Scientist: Which surface does this antibody Fv cover on its target, a DUF3850 domain-containing protein from Clostridium?

Target: MEYKLNISEKDFNDIYFGRKKFLVRNDNIDFKIGDILILKEYENEKYTGNIMHRVITYIENNNAYLKEDFLILGIAEISKLYT

Starting Fv: VH: EVQLVESGGGLVQPKGSLKLSCAASGFIFSLYTMNWVRQAPGKGLEWVARIYNEVNDYVTYYADSVKDRFTISRDDSQSMLYLQMNNLKTEDTAMYYCVRLMFDYWGQGTSVTVSS VL: DIQMTQSPASLSASVGETVTITCRASGNIKKSLAWFQQKQGKSPQLLVYNGDGLVDGVPSRFSGSGSGTQYSLKINSLQPEDFGSYYCQHNDKGSVTFGGGTKLEIK

Structure prediction before any mutation:
């Protein structure tokens, strides 16, 4: 599945350049490993025009330290290993 | 792996035309804003043009030095980026690079020489 | 449009030295500034984004700093592979500007 998600300018850049390799979400979406995230950059609630994609490689849910309805998505660039 | 491969460079006379191509692979090309950047021999980097994706209506931007002479375009179905260069001048002599969105991936370049 | 003034144009240094390259913007660019390394005969490679963000995989001896109109790239303990050219860049939606470059040569 492909999902369009809005993310902050800070997260977009940190993920794009590899400093951040995960997202914390509460979208109430049943994400699966292998799903494609279409990440749209927003600044002050306005789309900046920048988009990238990432693949979900790991899902952390059902964890006592996470607030209810929150999960952590491990993400990576799409590469030959995922295609 | 992400790959960007430029082609179409060569020797051309002033006022001539040339069309550069860039074949992209290893990513969903249609999502990404793309750029051309050039470098004259022994000189610095100069941004040339940018084209956005379909969501942004393929909007384009150009450096003043090439405006009205160069046209950036893309074919998302073939994962190709293009630069149509018209009315070429000797100062357009450079290595031309295909570059992804945030300048994280660069091709190896294709050489353009404008000389009489 | 924002203009980028990079200095010095060239710099000679020895292995093990620390060097600093600077860029000044003609207006506040809010840390929208990147640093690139280009080795002779190769395509440029991104080192730093947003003024001080180190791209994944870049050695920690590289660091960026600055805000507003003044930005710097610092290279601690120079290694033989660090010699080459360095460029700053401001990236805006409709305009991208590179600094004039700094050639870093072995002394």
């Amino acid at each position: 599945m492909e999902y369009k998600l809005n993310i902050s300018e800070k997260d977009f850049n940190d993920i794009y350049f590899g400093r951040k390799k995960f997202l914390v979400r509460n979208d109430n979406i049943d994400f699966k490993i292998g799903d494609i995230l279409i990440l749209k950059e927003y600044e002050n609630e306005k789309y900046t025009g920048n988009i990238m994609h990432r693949v979900i490689t790991y899902i952390e849910n059902n964890n006592a330290y996470l607030k209810e309805d929150f999960l952590i998505l491990g993400i990576a660039e799409i590469s030959k290993l995922y295609t | 792996e992400v790959q960007l491969v430029e082609s179409g460079g060569g020797l051309v006379q002033p006022k001539g035309s040339l069309k550069l191509s860039c074949a992209a692979s290893g990513f969903i090309f249609s999502l990404y804003t793309m750029n051309w950047v050039r470098q004259a021999p022994g000189k610095g980097l100069e941004w040339v043009a940018r084209i956005y994706n379909e969501v942004n209506d393929y909007v384009t931007y150009y450096a003043d030095s090439v405006k009205d002479r160069f046209t950036i375009s893309r074919d998302d179905s073939q994962s190709m980026l293009y630069l149509q260069m018209n009315n070429l001048k000797t100062e357009d002599t450079a290595m031309y690079y295909c570059v992804r969105l945030m300048f994280d991936y660069w091709g190896q370049g294709t050489s353009v020489t404008v000389s009489s | 449009d924002i203009q980028m003034t990079q200095s010095p144009a060239s710099l000679s240094a020895s292995v093990g030295e620390t060097v600093t390259i600077t860029c000044r913007a003609s207006g506040n660019i809010k840390k929208s500034l990147a640093w690139f390394q280009q080795k002779q005969g190769k395509s440029p490679q991104l080192l730093v984004y947003n003024g001080d963000g180190l791209v994944d995989g870049v050695p920690s001896r590289f660091s960026g700093s600055g805000s507003g109109t003044q930005y710097s790239l610092k290279i601690n303990s120079l290694q033989p592979e660090d010699f080459g050219s360095y460029y700053c860049q401001h990236n805006d939606k409709g305009s991208v500007t590179f600094g004039g470059g700094t050639k870093l040569e072995i002394k």

Colleague: A helix bearing aromatic side chains, a neighbouring strand and nearby loops. All structures and binding outcomes here are computer predictions, not measurements. Antibody residues are marked HC (heavy chain) or LC (light chain), numbered sequentially along each; unmarked residues are the target's.

Scientist: The starting Fv is our baseline. What about HC isoleucine in place of Thr33, leucine in place of Val55, phenylalanine in place of Leu101 and isoleucine in place of Met102?

Colleague: This mutant is predicted to be severely damaging, and has no reliable pose. In the baseline, HC Leu101 and Met102, in CDR-H3, rest against Phe12 and Tyr16. Added bulk or branching may fit poorly there, though no mutation is isolated.

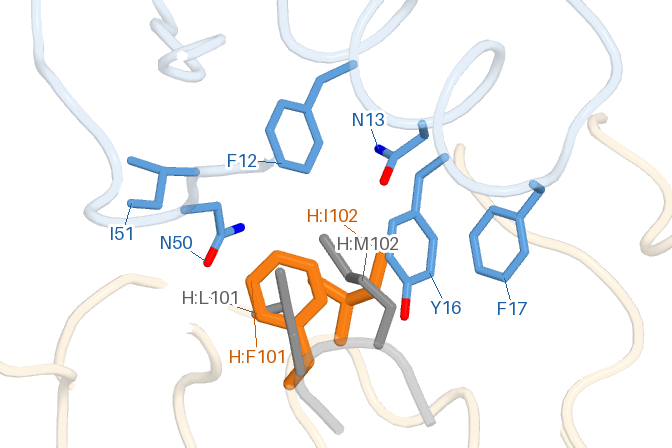
HC isoleucine in place of Met102 and phenylalanine in place of Leu101 near Phe12, Tyr16 and Phe17, with old side chains gray, new ones orange and target residues blue. Each close-up shows one of several predicted models, with close polar atoms joined by dashes; a bond that most other predictions lack is treated as absent in the text.

Scientist: And HC asparagine in place of Tyr32?

Colleague: That alone is predicted to be highly damaging. The CDR-H1 tyrosine lies against Tyr16, Met52 and His53, hydrogen-bonding to the histidine. The mutant's placement is uncertain, but asparagine is probably too short to span them.

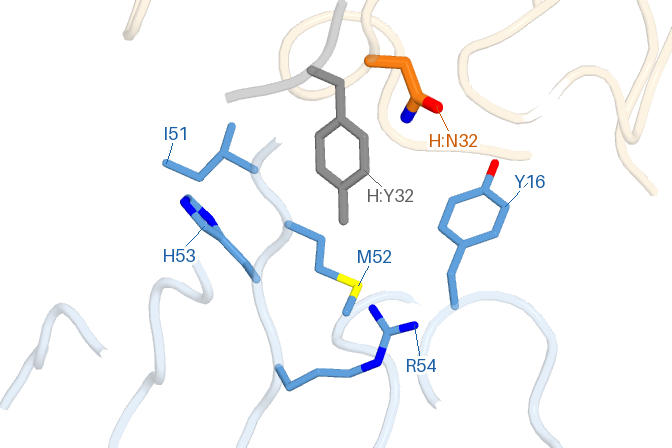
HC asparagine in place of Tyr32, near Tyr16, Met52 and His53.

Scientist: HC phenylalanine in place of Tyr52 and aspartate in place of Tyr105, with LC methionine in place of Leu54?

Colleague: Damaging, by prediction, with no dependable pose. HC Tyr52 meets Gly49, while HC Tyr105 only grazes Glu77 and LC Leu54 skims Arg19. Aspartate might repel Glu77, but these light contacts leave the cause unclear.

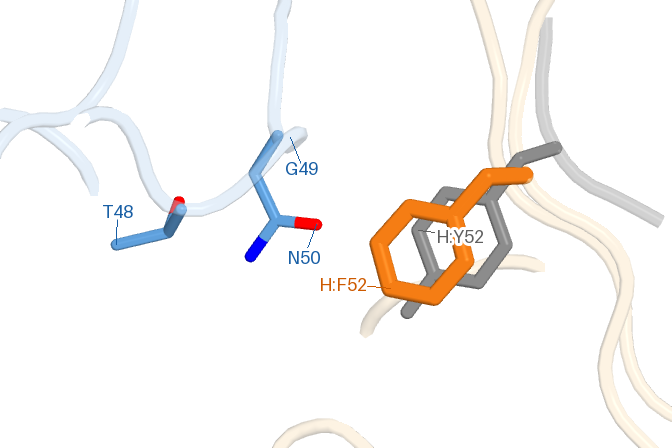
HC phenylalanine in place of Tyr52, beside Thr48, Gly49 and Asn50.

Scientist: How about HC glutamate in place of Phe27 and aspartate in place of Leu101, plus LC isoleucine in place of Leu54 and proline in place of Val55?

Colleague: The set is predicted to be damaging. HC Glu27 brings negative charge near Glu77, and HC Asp101 merely brushes Tyr16 where leucine nestled against Phe12, Tyr16 and Asn50. Either could hurt; the mutated LC positions keep their contacts.

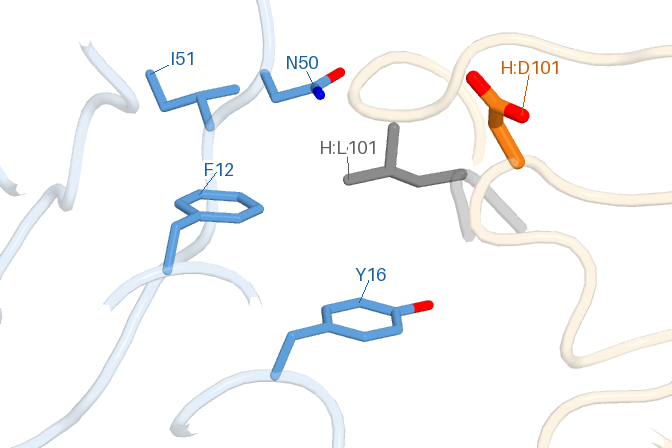
HC aspartate in place of Leu101, near Phe12, Tyr16 and Asn50.

Scientist: Suppose HC takes threonine in place of Tyr32, threonine in place of Asn56 and tryptophan in place of Leu101, and LC asparagine in place of Tyr49?

Colleague: The prediction is damaging, and the pose unresolved. HC Asn56 hydrogen-bonds to Tyr47 and Gly49, and framework LC Tyr49 covers Asn13, Asp14, Phe17 and Arg19. Removing two interface tyrosines plausibly costs considerable packing.

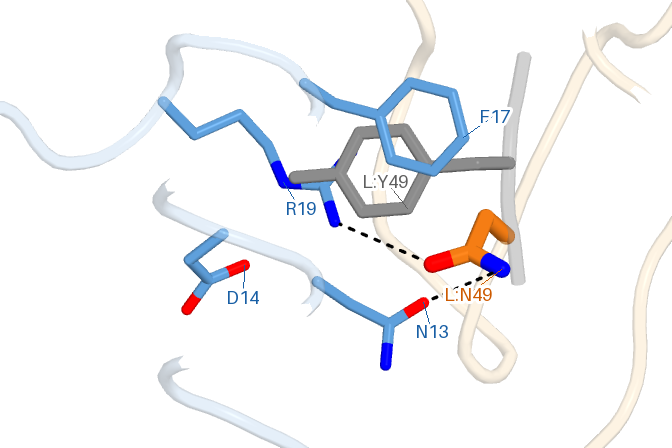
LC asparagine in place of Tyr49, near Asn13, Asp14, Phe17 and Arg19.

Scientist: HC leucine in place of Gly26, tyrosine in place of Arg100 and arginine in place of Tyr105, alongside LC glutamate in place of Tyr49?

Colleague: They are predicted to be very damaging, leaving no trustworthy pose. Tyrosine cannot reproduce HC Arg100's salt bridge with Glu77, and LC Glu49 would replace a ring with negative charge near Asp14. Both are plausible causes.

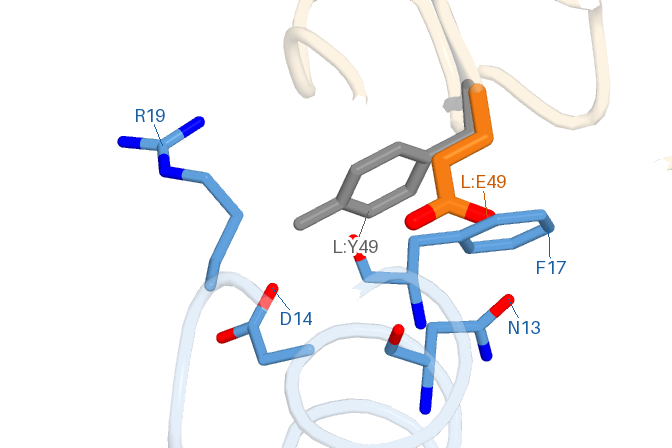
LC glutamate in place of Tyr49, overlaid on the baseline pose near Asp14, Phe17 and Arg19.

Scientist: What does HC glutamine in place of Leu101 do?

Colleague: It is predicted to be advantageous, and becomes the baseline. Glutamine gives up Phe12 and Tyr16, stays against Asn50 and hydrogen-bonds to Ile51's backbone. Satisfying that backbone group apparently outweighs the losses, which include HC Arg100's salt bridge.

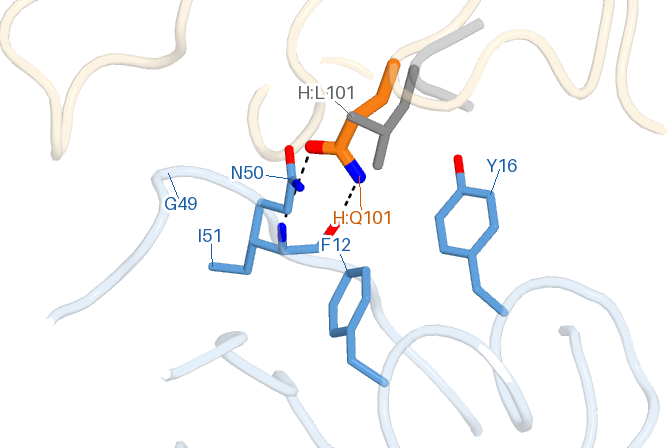
HC glutamine in place of Leu101, near Phe12, Tyr16, Asn50 and Ile51.

Scientist: Then HC serine in place of Ile28, with LC phenylalanine in place of Tyr49 and serine in place of Lys93?

Colleague: A strongly damaging outcome is predicted. HC Ser28 loses isoleucine's hold on His53, neighbouring CDR-H1 contacts thin out, and LC Phe49 lacks the hydrogen bond to Asp14. New contacts with Thr48, including LC Ser93's, apparently cannot compensate.

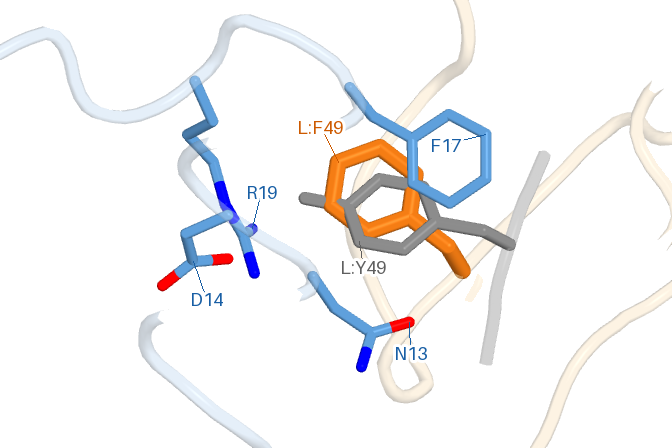
LC phenylalanine in place of Tyr49, beside Asn13, Asp14, Phe17 and Arg19.

Scientist: HC asparagine in place of Thr33 and tyrosine in place of Asp104, plus LC glutamate in place of Leu54 and tryptophan in place of Asp56?

Colleague: Together they are predicted to be damaging. HC Asn33 gains a hydrogen bond to Gly49 and LC Glu54 a salt bridge with Arg19. However, HC Asp104's hydrogen bond to Tyr16 and LC Asp56's salt bridge with Lys21 disappear, and may matter more.

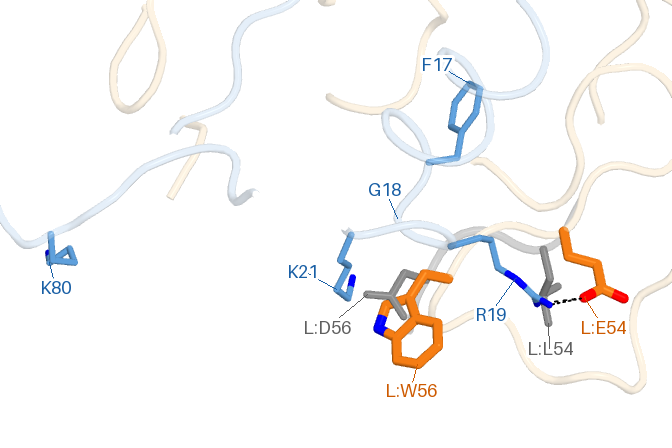
LC tryptophan in place of Asp56 and glutamate in place of Leu54, near Phe17, Arg19 and Lys21.

Scientist: LC glycine in place of Lys30?

Colleague: It is predicted to be tolerated, with little change, so the baseline stays. Neither residue at this CDR-L1 position steadily touches the target.

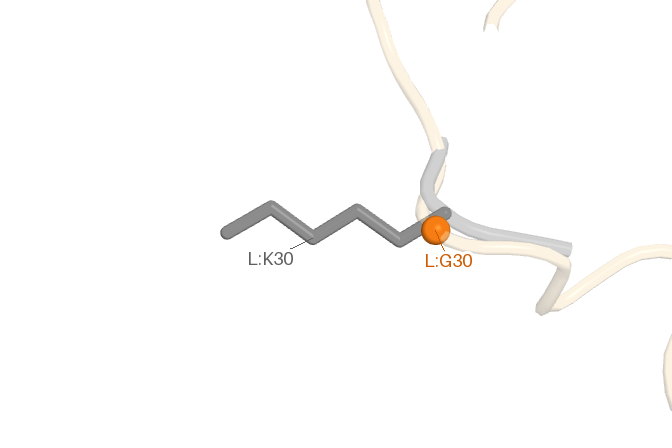
LC glycine in place of Lys30, with no target residue close enough to draw.

Scientist: And that mutation with HC phenylalanine in place of Leu31 and LC isoleucine in place of Lys93?

Colleague: This trio is predicted to be advantageous, and all three enter the baseline. The pose shifts: HC Phe31 trades Ile38 and Ile51 for Ile78 and Leu81, keeping His53, while HC Ile28 moves onto the Ile78 loop. LC Ile93 settles against Thr48 and Gly49. Since glycine alone changes little, the added hydrophobic packing probably explains the gain.

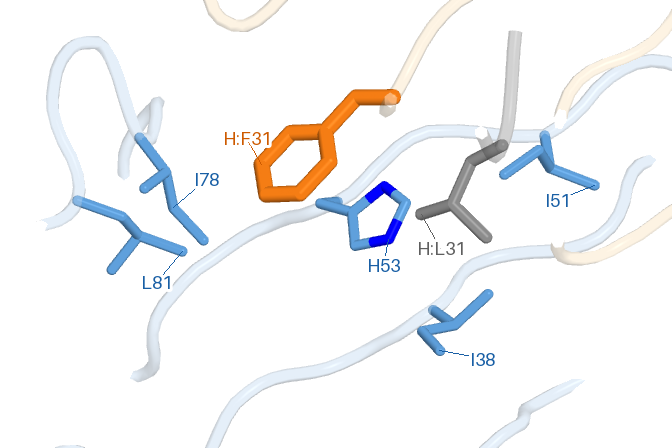
HC phenylalanine in place of Leu31, near Ile38, Ile51, His53, Ile78 and Leu81.

Scientist: What of HC leucine in place of Val55 and aspartate in place of Asn56, with LC asparagine in place of Ser32?

Colleague: Predictions have them tolerated, without real gain, so none is kept. Each largely repeats its predecessor's contacts: HC Leu55 with Ile38 and Ile51, HC Asp56 with Tyr47, LC Asn32 with Glu43. The hydrogen bond to Gly49's backbone goes.

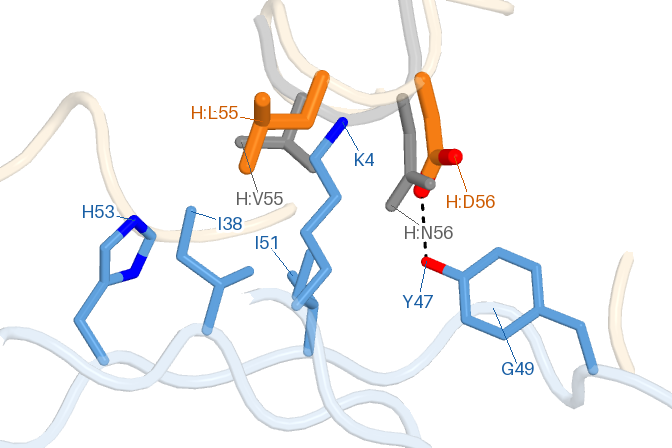
HC leucine in place of Val55 and aspartate in place of Asn56, near Ile38, Tyr47 and Ile51.

Scientist: HC isoleucine in place of Asn53 and aspartate in place of Asn56, with LC asparagine in place of Ser32 and serine in place of Val96?

Colleague: This combination is predicted to be advantageous and becomes the baseline. HC Ile53 offers Ile51 a nonpolar partner, and HC Asp56 now forms a salt bridge with Lys40. Either may help, though the previous mutant carries that aspartate without gain. LC Asn32 only grazes Glu9, LC Ser96 makes no lasting contact, and LC Tyr49's hydrogen bond to Asp14 is lost, so it seems dispensable here.

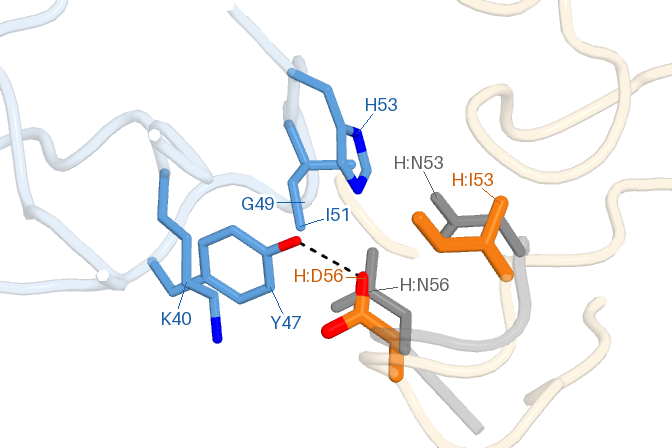
HC aspartate in place of Asn56 and isoleucine in place of Asn53, near Lys40, Tyr47 and Ile51.

Scientist: HC glutamate in place of Ile28, tryptophan in place of Ile53 and leucine in place of Gln101?

Colleague: Severely damaging is the prediction, with no convincing pose. Leucine cannot make glutamine's hydrogen bond to Ile51, tryptophan may crowd that residue, and glutamate brings charge where isoleucine lies against Ile78, Lys80 and Leu81. Their shares are unknown.

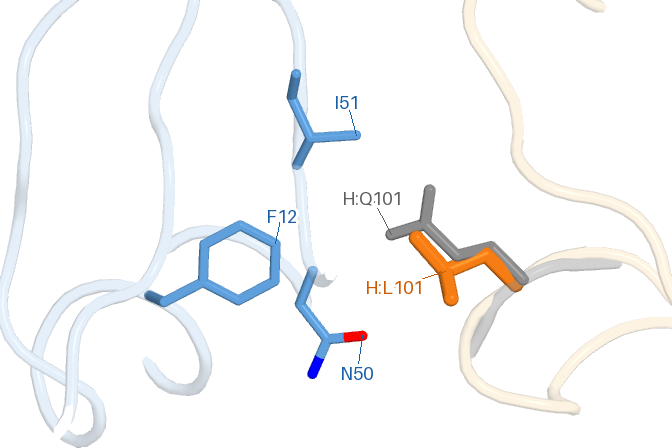
HC leucine in place of Gln101, overlaid on the baseline pose near Phe12, Asn50 and Ile51.

Scientist: And HC asparagine in place of Phe31?

Colleague: By itself, it is predicted to be highly damaging. Asparagine keeps His53 but loses Ile78, and HC Ile28 slips off Leu81. This patch seems to need a sizeable hydrophobic side chain.

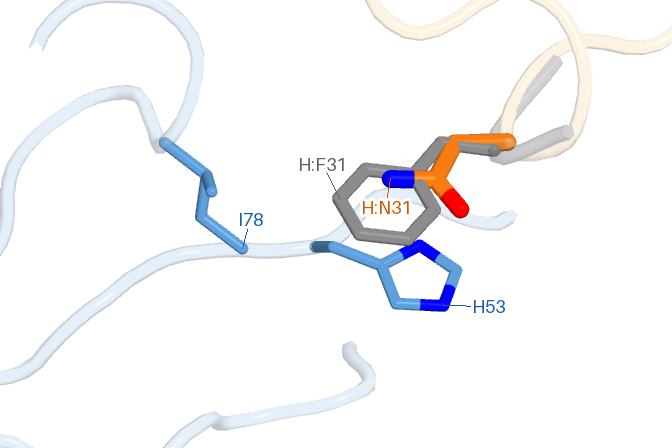
HC asparagine in place of Phe31, beside His53 and Ile78.

Scientist: Which design is best overall?

Colleague: The one with HC Phe31, Ile53, Asp56 and Gln101, and LC Gly30, Asn32, Ile93 and Ser96. Its modelled interface is confident, and its predicted binding far better than the starting Fv's.

Final Fv: VH: EVQLVESGGGLVQPKGSLKLSCAASGFIFSFYTMNWVRQAPGKGLEWVARIYIEVDDYVTYYADSVKDRFTISRDDSQSMLYLQMNNLKTEDTAMYYCVRQMFDYWGQGTSVTVSS VL: DIQMTQSPASLSASVGETVTITCRASGNIGKNLAWFQQKQGKSPQLLVYNGDGLVDGVPSRFSGSGSGTQYSLKINSLQPEDFGSYYCQHNDIGSSTFGGGTKLEIK

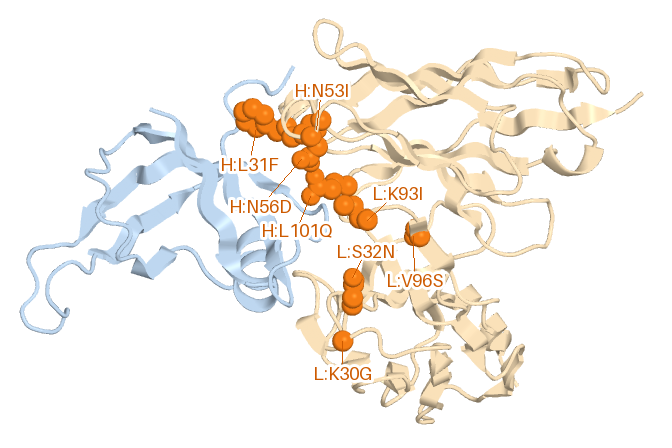
The final complex, with the target pale blue, the antibody pale orange and mutated side chains as orange spheres.

Scientist: So what does this target want?

Colleague: Single mutations give the clearest evidence: the predictions favor glutamine at HC 101 for Ile51's backbone, phenylalanine over asparagine at HC 31 for His53 and Ile78, and tyrosine over asparagine at HC 32 for Tyr16.

Less certainly, they favor hydrophobic side chains at HC 28, HC 53 and LC 93, and aspartates at HC 56 and LC 56 facing basic residues. Around the helix's Phe12, Tyr16 and Phe17, they favor keeping HC Met102, HC Asp104 and LC Tyr49. They discourage bulky rings at HC 101, negative charge added near Glu77 or Asp14, and small polar replacements for the interface's aromatic side chains.